User: A phenylalanine on one of the target's loops sits against this nanobody. What are the two molecules?

Reply: That aromatic ring belongs to a DUF1934 domain-containing protein from a Clostridiaceae bacterium. Every structure here, and every gain, loss or tie, is a computational estimate rather than a measurement.

User: I have these sequences, numbered sequentially along each chain rather than by an antibody scheme.

Target: MKKENVSNTMNKSQQVIIHIISEQWVTGQVLEPMKFMTTGLLTHDEKNDEWTVSYDESEATGMTGTKTSLRLTKDGHVHFIRTGSVQMDVLFESGNHFLSQMETPFGLLDISILTNEVKGNLSEQGGELSLGYSLNVPQQEKISTKLNLTVAPKT

Starting nanobody, our initial template: QVQLVESGGGLVQAGGSLRLSCTASGRTALISPMAWFRQAPGKERDRVSAIIIAGGSTWYHDSVKGRFTISRDNAKNTVYLQMNSLKPEDTAVYYCAALSFSQLSILGDATYWGQGTQVTVSS

The predicted pose of the binder on its target:
Amino acid sequence: MKKENVSNTMNKSQQVIIHIISEQWVTGQVLEPMKFMTTGLLTHDEKNDEWTVSYDESEATGMTGTKTSLRLTKDGHVHFIRTGSVQMDVLFESGNHFLSQMETPFGLLDISILTNEVKGNLSEQGGELSLGYSLNVPQQEKISTKLNLTVAPKT
Amino acid sequence: QVQLVESGGGLVQAGGSLRLSCTASGRTALISPMAWFRQAPGKERDRVSAIIIAGGSTWYHDSVKGRFTISRDNAKNTVYLQMNSLKPEDTAVYYCAALSFSQLSILGDATYWGQGTQVTVSS
């Protein structure tokens, strides 16, 4: 007998361990990687056959009170959503530019994101998500990021 | 992460001067801009001055232009706020803030704040 989730009987969720590695570099300089591990949920939308990895942010990422989800779409894109104290809604499509303005305490910041790579393979056994993107802001060198999530069932 | 440590606050008579310092440590690559904010009792936090570390461009709130000067020492990851001709209206807690481009990413919060330092200007 399956346990019903709060909001959707077509979705199945399981607890997972998520290892996250963020690697960044600029021309001529590789920055020290950010690594952390958290627990979260791996949710299967059975109707659409799509997988979502979700977790709560912490002091380690500076976003306590934020929930983050990454949904791997059928088309091989990643829909990245944050809710709570930080709000964000970004679709990562390989080869696409995302243009936005970010409101900061320093004023309005023009942001350009080029998505270099989106890869994902998720199943009931977990799997991996990988995002490669480049960030452009005025008066800065291009910042390249590779984000890797490894998802494994909690034993 | 980035830690910001402020110093230099205190009590001073009107017309006097103080110099605030803010030193960044941790993952400090690509920090820019850095700024000073202030919050007087019962008021919202307001931006006082900012500096773009990469190019050195500066900005000042109209209420402090000609009296306050922001500067940087990139070798020490430090910005300064020289406050001259101080007025009782300048009384506030002063906060350092920084935007880290190495943290301006989908993963983390890019804005960092110091703990604040009290500036009190007596008449």

The binder's A97, in CDR3, rests against that phenylalanine, target F106. Is complex formation favoured or disfavoured by A97P?

Reply: Disfavoured, the predictions say. The mutant has no reliable docked position. Proline lacks an amide hydrogen and may distort the strand leading into CDR3.

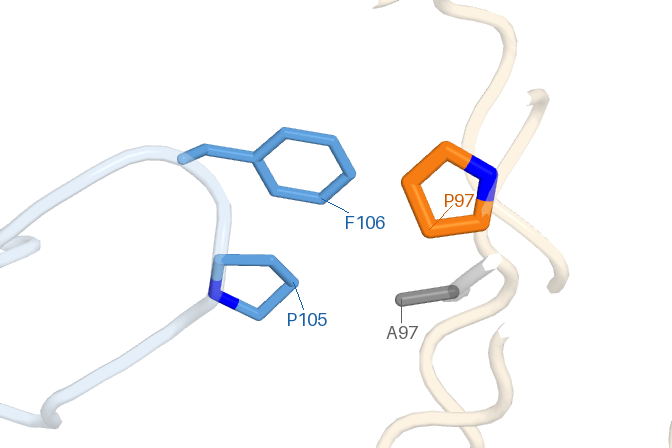
A97P near target P105 and F106, with the old side chain gray, the new one orange and target residues blue. The close-ups each come from a single predicted structure, whose polar contacts are dashed; the text goes by what most predictions agree on, which may be fewer bonds.

User: Binder D109, in CDR3, only grazes target T61, G62 and M63. Assume D109I is introduced. Is binding predicted to drop?

Reply: No, it's predicted to rise, and this mutant becomes the template. The pose shifts, and the isoleucine lies against target M102, I111 and L135. Those hydrophobic residues probably welcome a branched hydrocarbon where burying a charge would be costly.

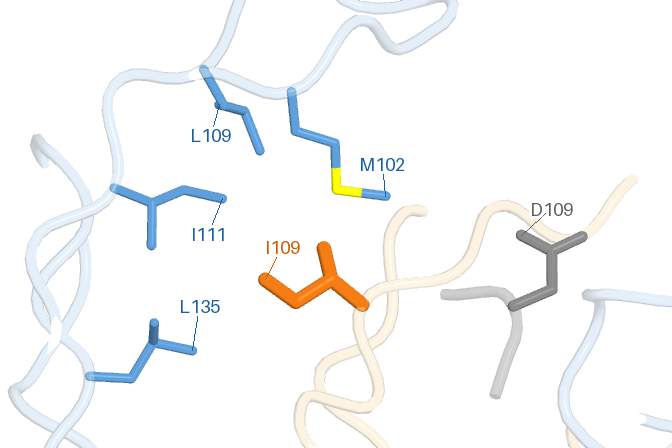
D109I with target M102, L109, I111 and L135, the old binder overlaid on the new pose.

User: Binder L107, in CDR3, nestles among target F80, M88, V90, F92, I113 and Y133, its backbone hydrogen-bonding to R82 and Y133. Does L107R raise, lower or preserve binding?

Reply: It lowers predicted binding. The arginine gives up those contacts and merely brushes target V86. Its charge presumably cannot settle in such an oily pocket.

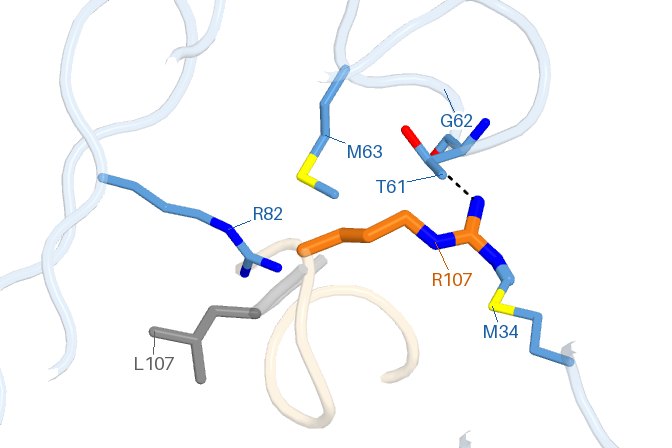
L107R with target M34, T61, G62, M63 and R82, the old binder overlaid on the new pose.

User: In the binder's CDR1, S32 makes a backbone hydrogen bond to target Q140, and A35 touches F106, which CDR3's A98 skims. Do S32G, A35L and A98L improve recognition?

Reply: No, predicted recognition worsens sharply. G32 loses the bond, the leucines add no partners, and framework R47 loses its hydrogen bond to the backbone of target F106. Crowding around that ring is plausible, though no mutation is isolated.

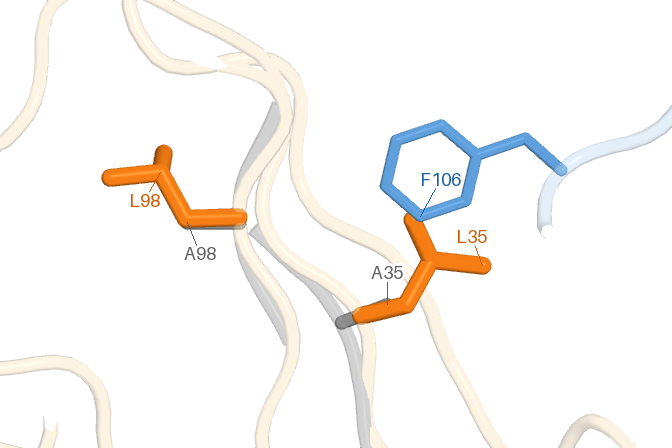
A35L and A98L beside target F106, the old binder overlaid on the new pose.

User: Binder G55, in CDR2, has no lasting contact. Q103, in CDR3, touches target Q24 and M34 and bonds to E32's backbone. Do G55S and Q103T push affinity up or down?

Reply: Up, in the prediction, so both enter the template. S55 hydrogen-bonds to target Q139, while T103 makes only light contact. Binder F101 gains a backbone bond to target Q24. The serine's hydroxyl or the shorter threonine could be responsible.

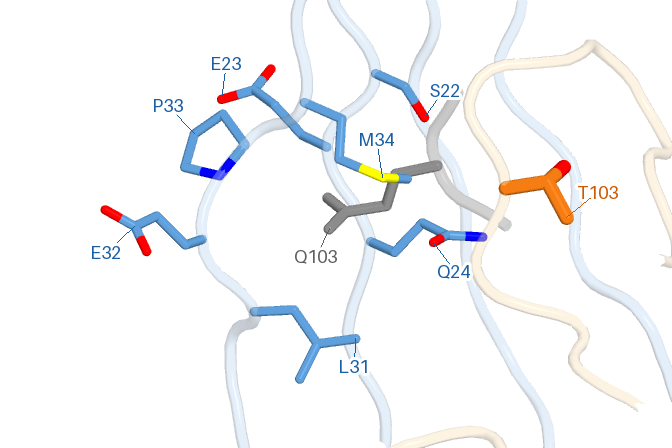
Q103T beside target S22, Q24, L31, E32 and M34.

User: Binder P33, in CDR1, touches target F106. In CDR3, F101 meets target L109, V137 and I143 besides Q24, and A110 has no steady partner. Do P33R, F101Y and A110K favour complex formation?

Reply: It is predicted to be strongly favoured, and all three join the template. R33 keeps F106 and hydrogen-bonds to the backbone of target P138. Y101 bonds to the backbone of target L135, V137 and E141, while K110 just grazes G62. Adding polar groups while keeping packing likely helps, but the credit can't be divided.

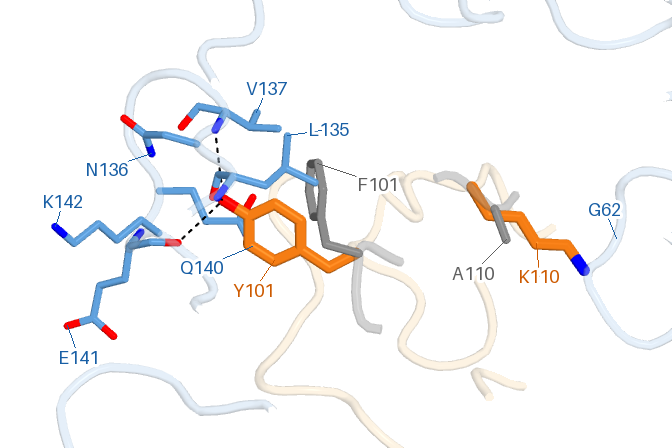
F101Y and A110K with target G62, L135, V137, Q140 and E141.

User: Binder Y101 holds that backbone, L107 fills its pocket, and neighbouring G108 skims target L135. Suppose we make Y101W, L107M and G108N. Does predicted binding drop?

Reply: Yes, steeply. W101 still packs but loses the tyrosine's hydrogen bonds, M107 loses target F80 and V90, and N108 meets target M63. The missing hydroxyl and altered pocket fit are both suspects.

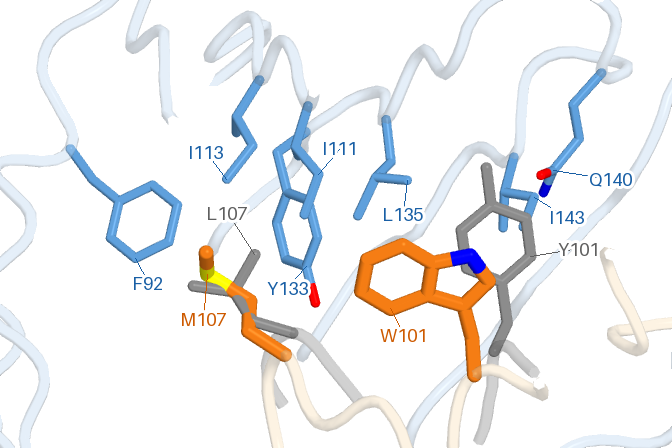
L107M and Y101W with target F92, I111, Y133, L135 and I143.

User: In the binder's CDR3, L99 contacts target T104, F106 and L109, and I109 contacts target M102, L109 and L135. What do L99S and I109L do to binding?

Reply: They lower it greatly, by prediction. S99 retains only F106, and the new leucine only M102. Thinner hydrophobic coverage is the likely cost.

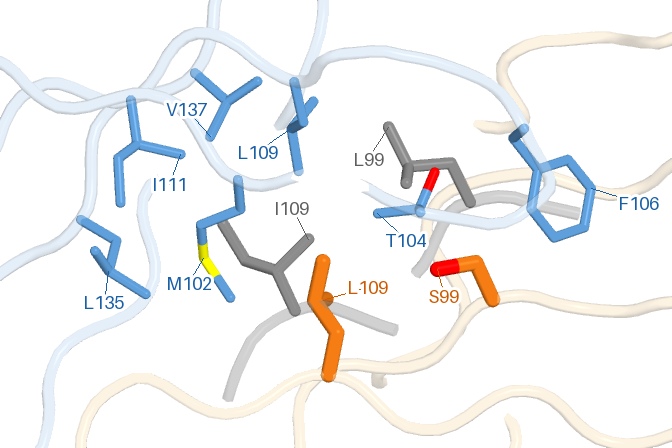
I109L and L99S with target M102, T104, F106, L109 and L135.

User: Back to the binder's pocket-filling L107 and lightly touching G108. Do L107E and G108T confer better recognition?

Reply: No, modelled recognition is much worse. E107 hydrogen-bonds to target Q24 and T145 but abandons F80, M88, V90 and F92, and T108 leans on target M63. The new bonds apparently don't repay the lost packing, though the threonine may hurt too.

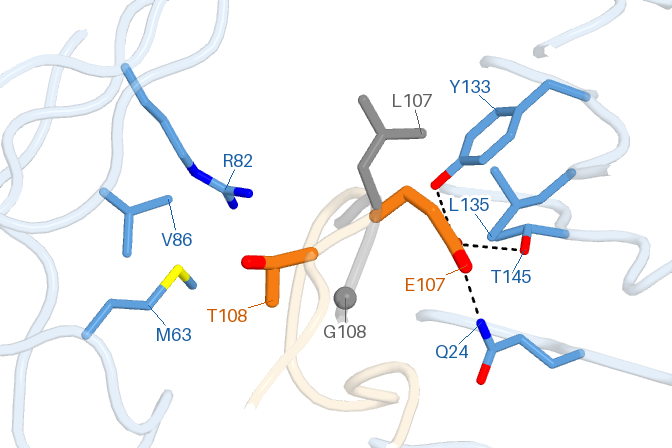
L107E and G108T with target Q24, M63, Y133, L135 and T145.

User: What's your view of L107A alone, trimming the side chain in that pocket? Affinity up or down?

Reply: Down, as computed. A107 keeps the backbone bond to target Y133 but none of the packing. Since alanine brings no charge, this suggests that filling the pocket matters in itself.

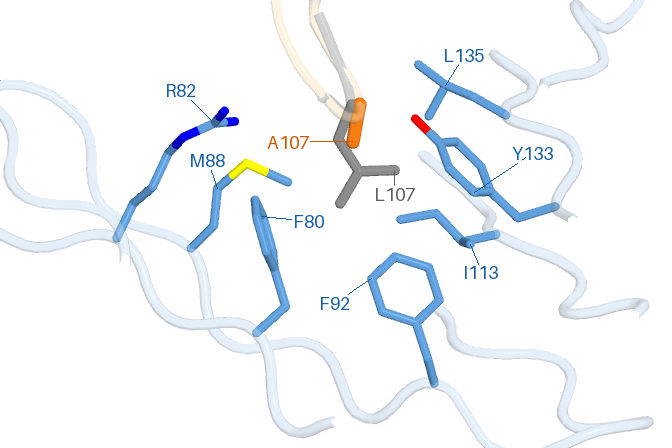
L107A with target F80, M88, F92, Y133 and L135.

User: Binder R33 and A35 touch target F106, R33 also bonds to P138, and Y101 grips the L135 to E141 stretch. How does complex formation fare with R33Q, A35G and Y101K?

Reply: It is heavily disfavoured in the model. Q33 loses the P138 bond and G35 hardly reaches F106. K101 still bonds to target L135 and E141, but not V137. Several small losses may be adding up.

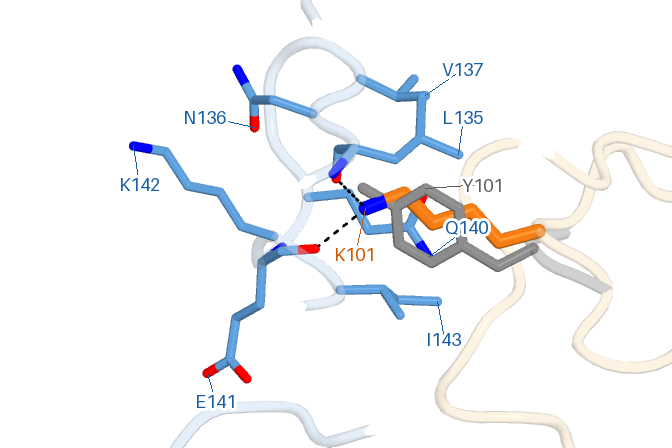
Y101K with target L135, V137, Q140, E141 and I143.

User: In the binder's CDR1, L30 touches target L31, and both L30 and S32 hydrogen-bond to target Q140. With L30Y and S32L, should binding drop?

Reply: Yes, it's predicted to drop. Y30 lies on target V26 and L31, and L32 on V137 and Q140, but the bonds to Q140 vanish, as does binder R33's to P138. This loop seems to prefer polar partners to extra bulk.

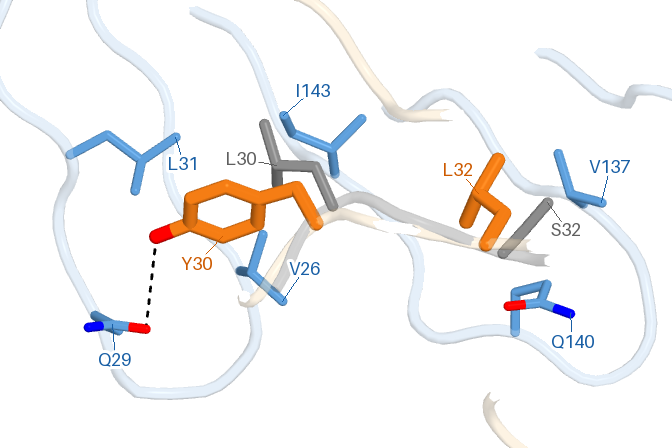
L30Y and S32L with target V26, L31, V137 and Q140.

User: Binder A54, in CDR2, scarcely reaches target Q139. Does A54Y raise, lower or preserve binding?

Reply: It roughly preserves predicted binding, and the template stays. Y54 rests on Q139, and binder R27 gains a salt bridge to target E32. Such contacts may be too exposed to add much.

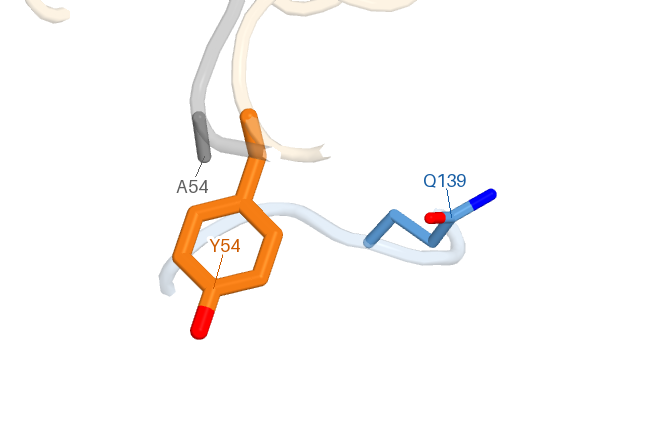
A54Y beside target Q139.

User: Binder R27, in CDR1, brushes target L31 and E32, and A98 skims F106. Is recognition improved by R27T and A98Y?

Reply: No, it's predicted to worsen. Both new residues remain marginal to the interface, and binder T103 loses a backbone bond to target Q24. The contacts offer little explanation.

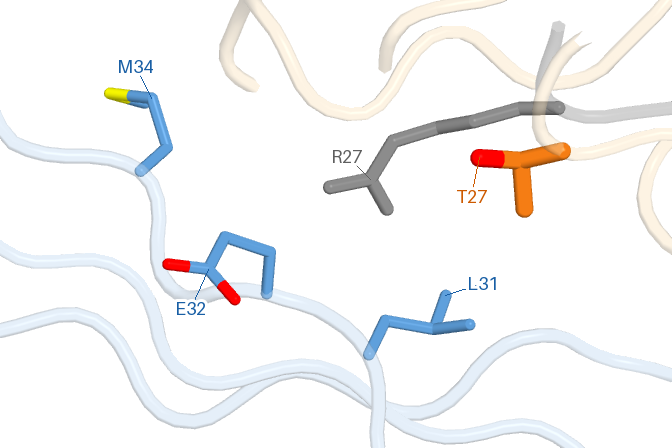
R27T near target L31, E32 and M34.

User: Binder G108 has only that faint contact with target L135. Which way does G108D move affinity?

Reply: Far down, by prediction. D108 only grazes target T61, M63 and L135, and T103's bond to target Q24 goes. Every mutant replacing this glycine fares much worse, so CDR3 may need its flexibility or small size here.

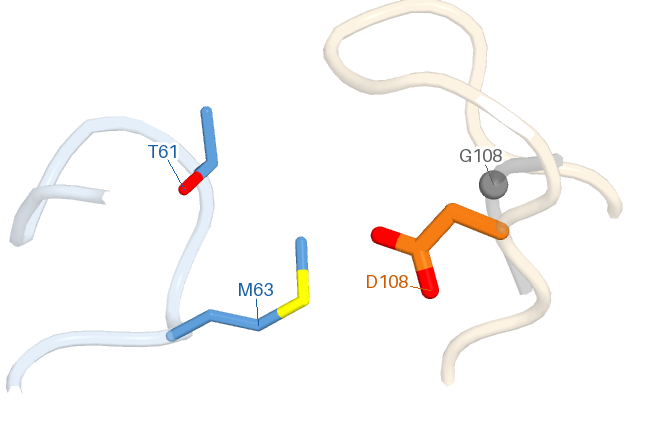
G108D near target T61 and M63.

User: Binder Y101 bonds to the target's backbone, L104 brushes target M34, A60 and T61, and I109 sits on the M102 patch. Do Y101N, L104N and I109L favour the complex?

Reply: They're predicted to disfavour it. N101 bonds to target L135 and Q140 but packs only on I143. N104 bonds to target A60's backbone, and the leucine trades target L109 for V137. Losing the aromatic ring may outweigh the new bonds.

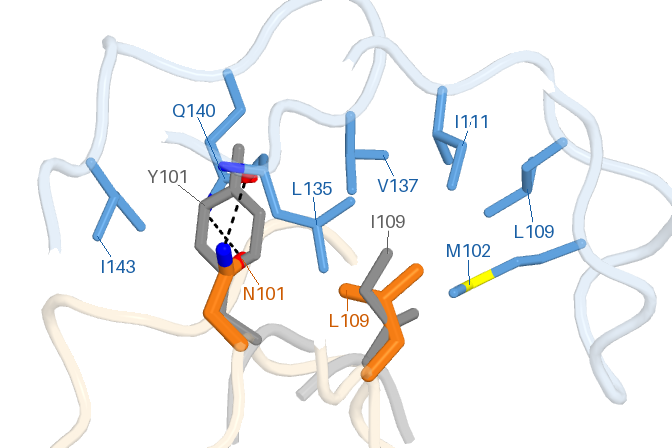
Y101N and I109L with target M102, L135, V137, Q140 and I143.

User: Binder S57, in CDR2, has no stable contact, A97 touches target F106, and Y101 holds the L135 to E141 stretch. Assume S57R, A97F and Y101G. Does binding drop?

Reply: Yes, the predicted drop is large, and no dependable pose emerges. Phenylalanine could crowd target F106, and glycine strips away the tyrosine's side chain, but their effects can't be separated.

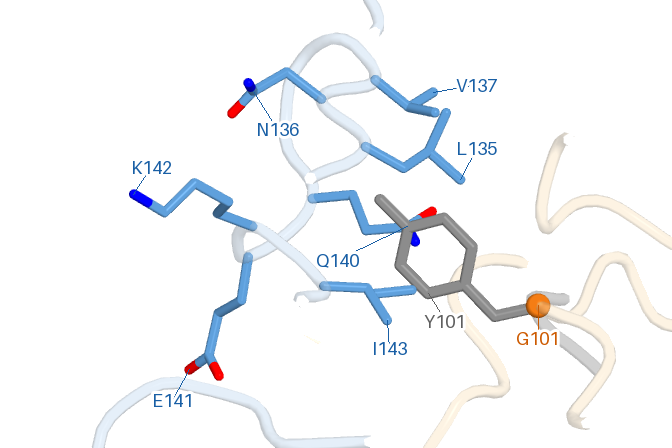
Y101G with target L135, V137, Q140, E141 and I143.

User: Which design comes out best overall?

Reply: The template carrying P33R, G55S, F101Y, Q103T, D109I and A110K. It is predicted to bind far better than the start, with a confidently modelled interface.

Its sequence: QVQLVESGGGLVQAGGSLRLSCTASGRTALISRMAWFRQAPGKERDRVSAIIIASGSTWYHDSVKGRFTISRDNAKNTVYLQMNSLKPEDTAVYYCAALSYSTLSILGIKTYWGQGTQVTVSS

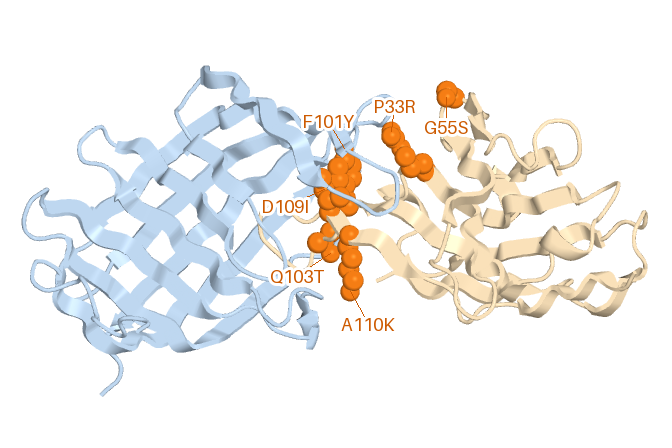
The final complex, with the target pale blue, the binder pale orange and side chains differing from the start as orange spheres.

User: So what does this target want from a binder?

Reply: The predictions favour a hydrophobic CDR3 edged with hydrogen bonds. Binder position 107 suits leucine, filling the pocket around target F80, M88, F92 and Y133, with I106 alongside. Position 108 suits glycine, and 109 suits isoleucine against target M102 and L135.

Target P105 and F106 are cradled by the binder's small A35 and A97, together with R33, F37, R47, L99 and W113. Along target L135 to E141, the favoured set is tyrosine at binder 101, arginine at 33 and serine at 32 and 55, although these are only tested in combinations.

The predictions argue against charge or a short side chain at binder 107, replacing G108, proline at 97 and, less certainly, added bulk around target F106 or mutations that sacrifice the hydrogen bonds to target Q140.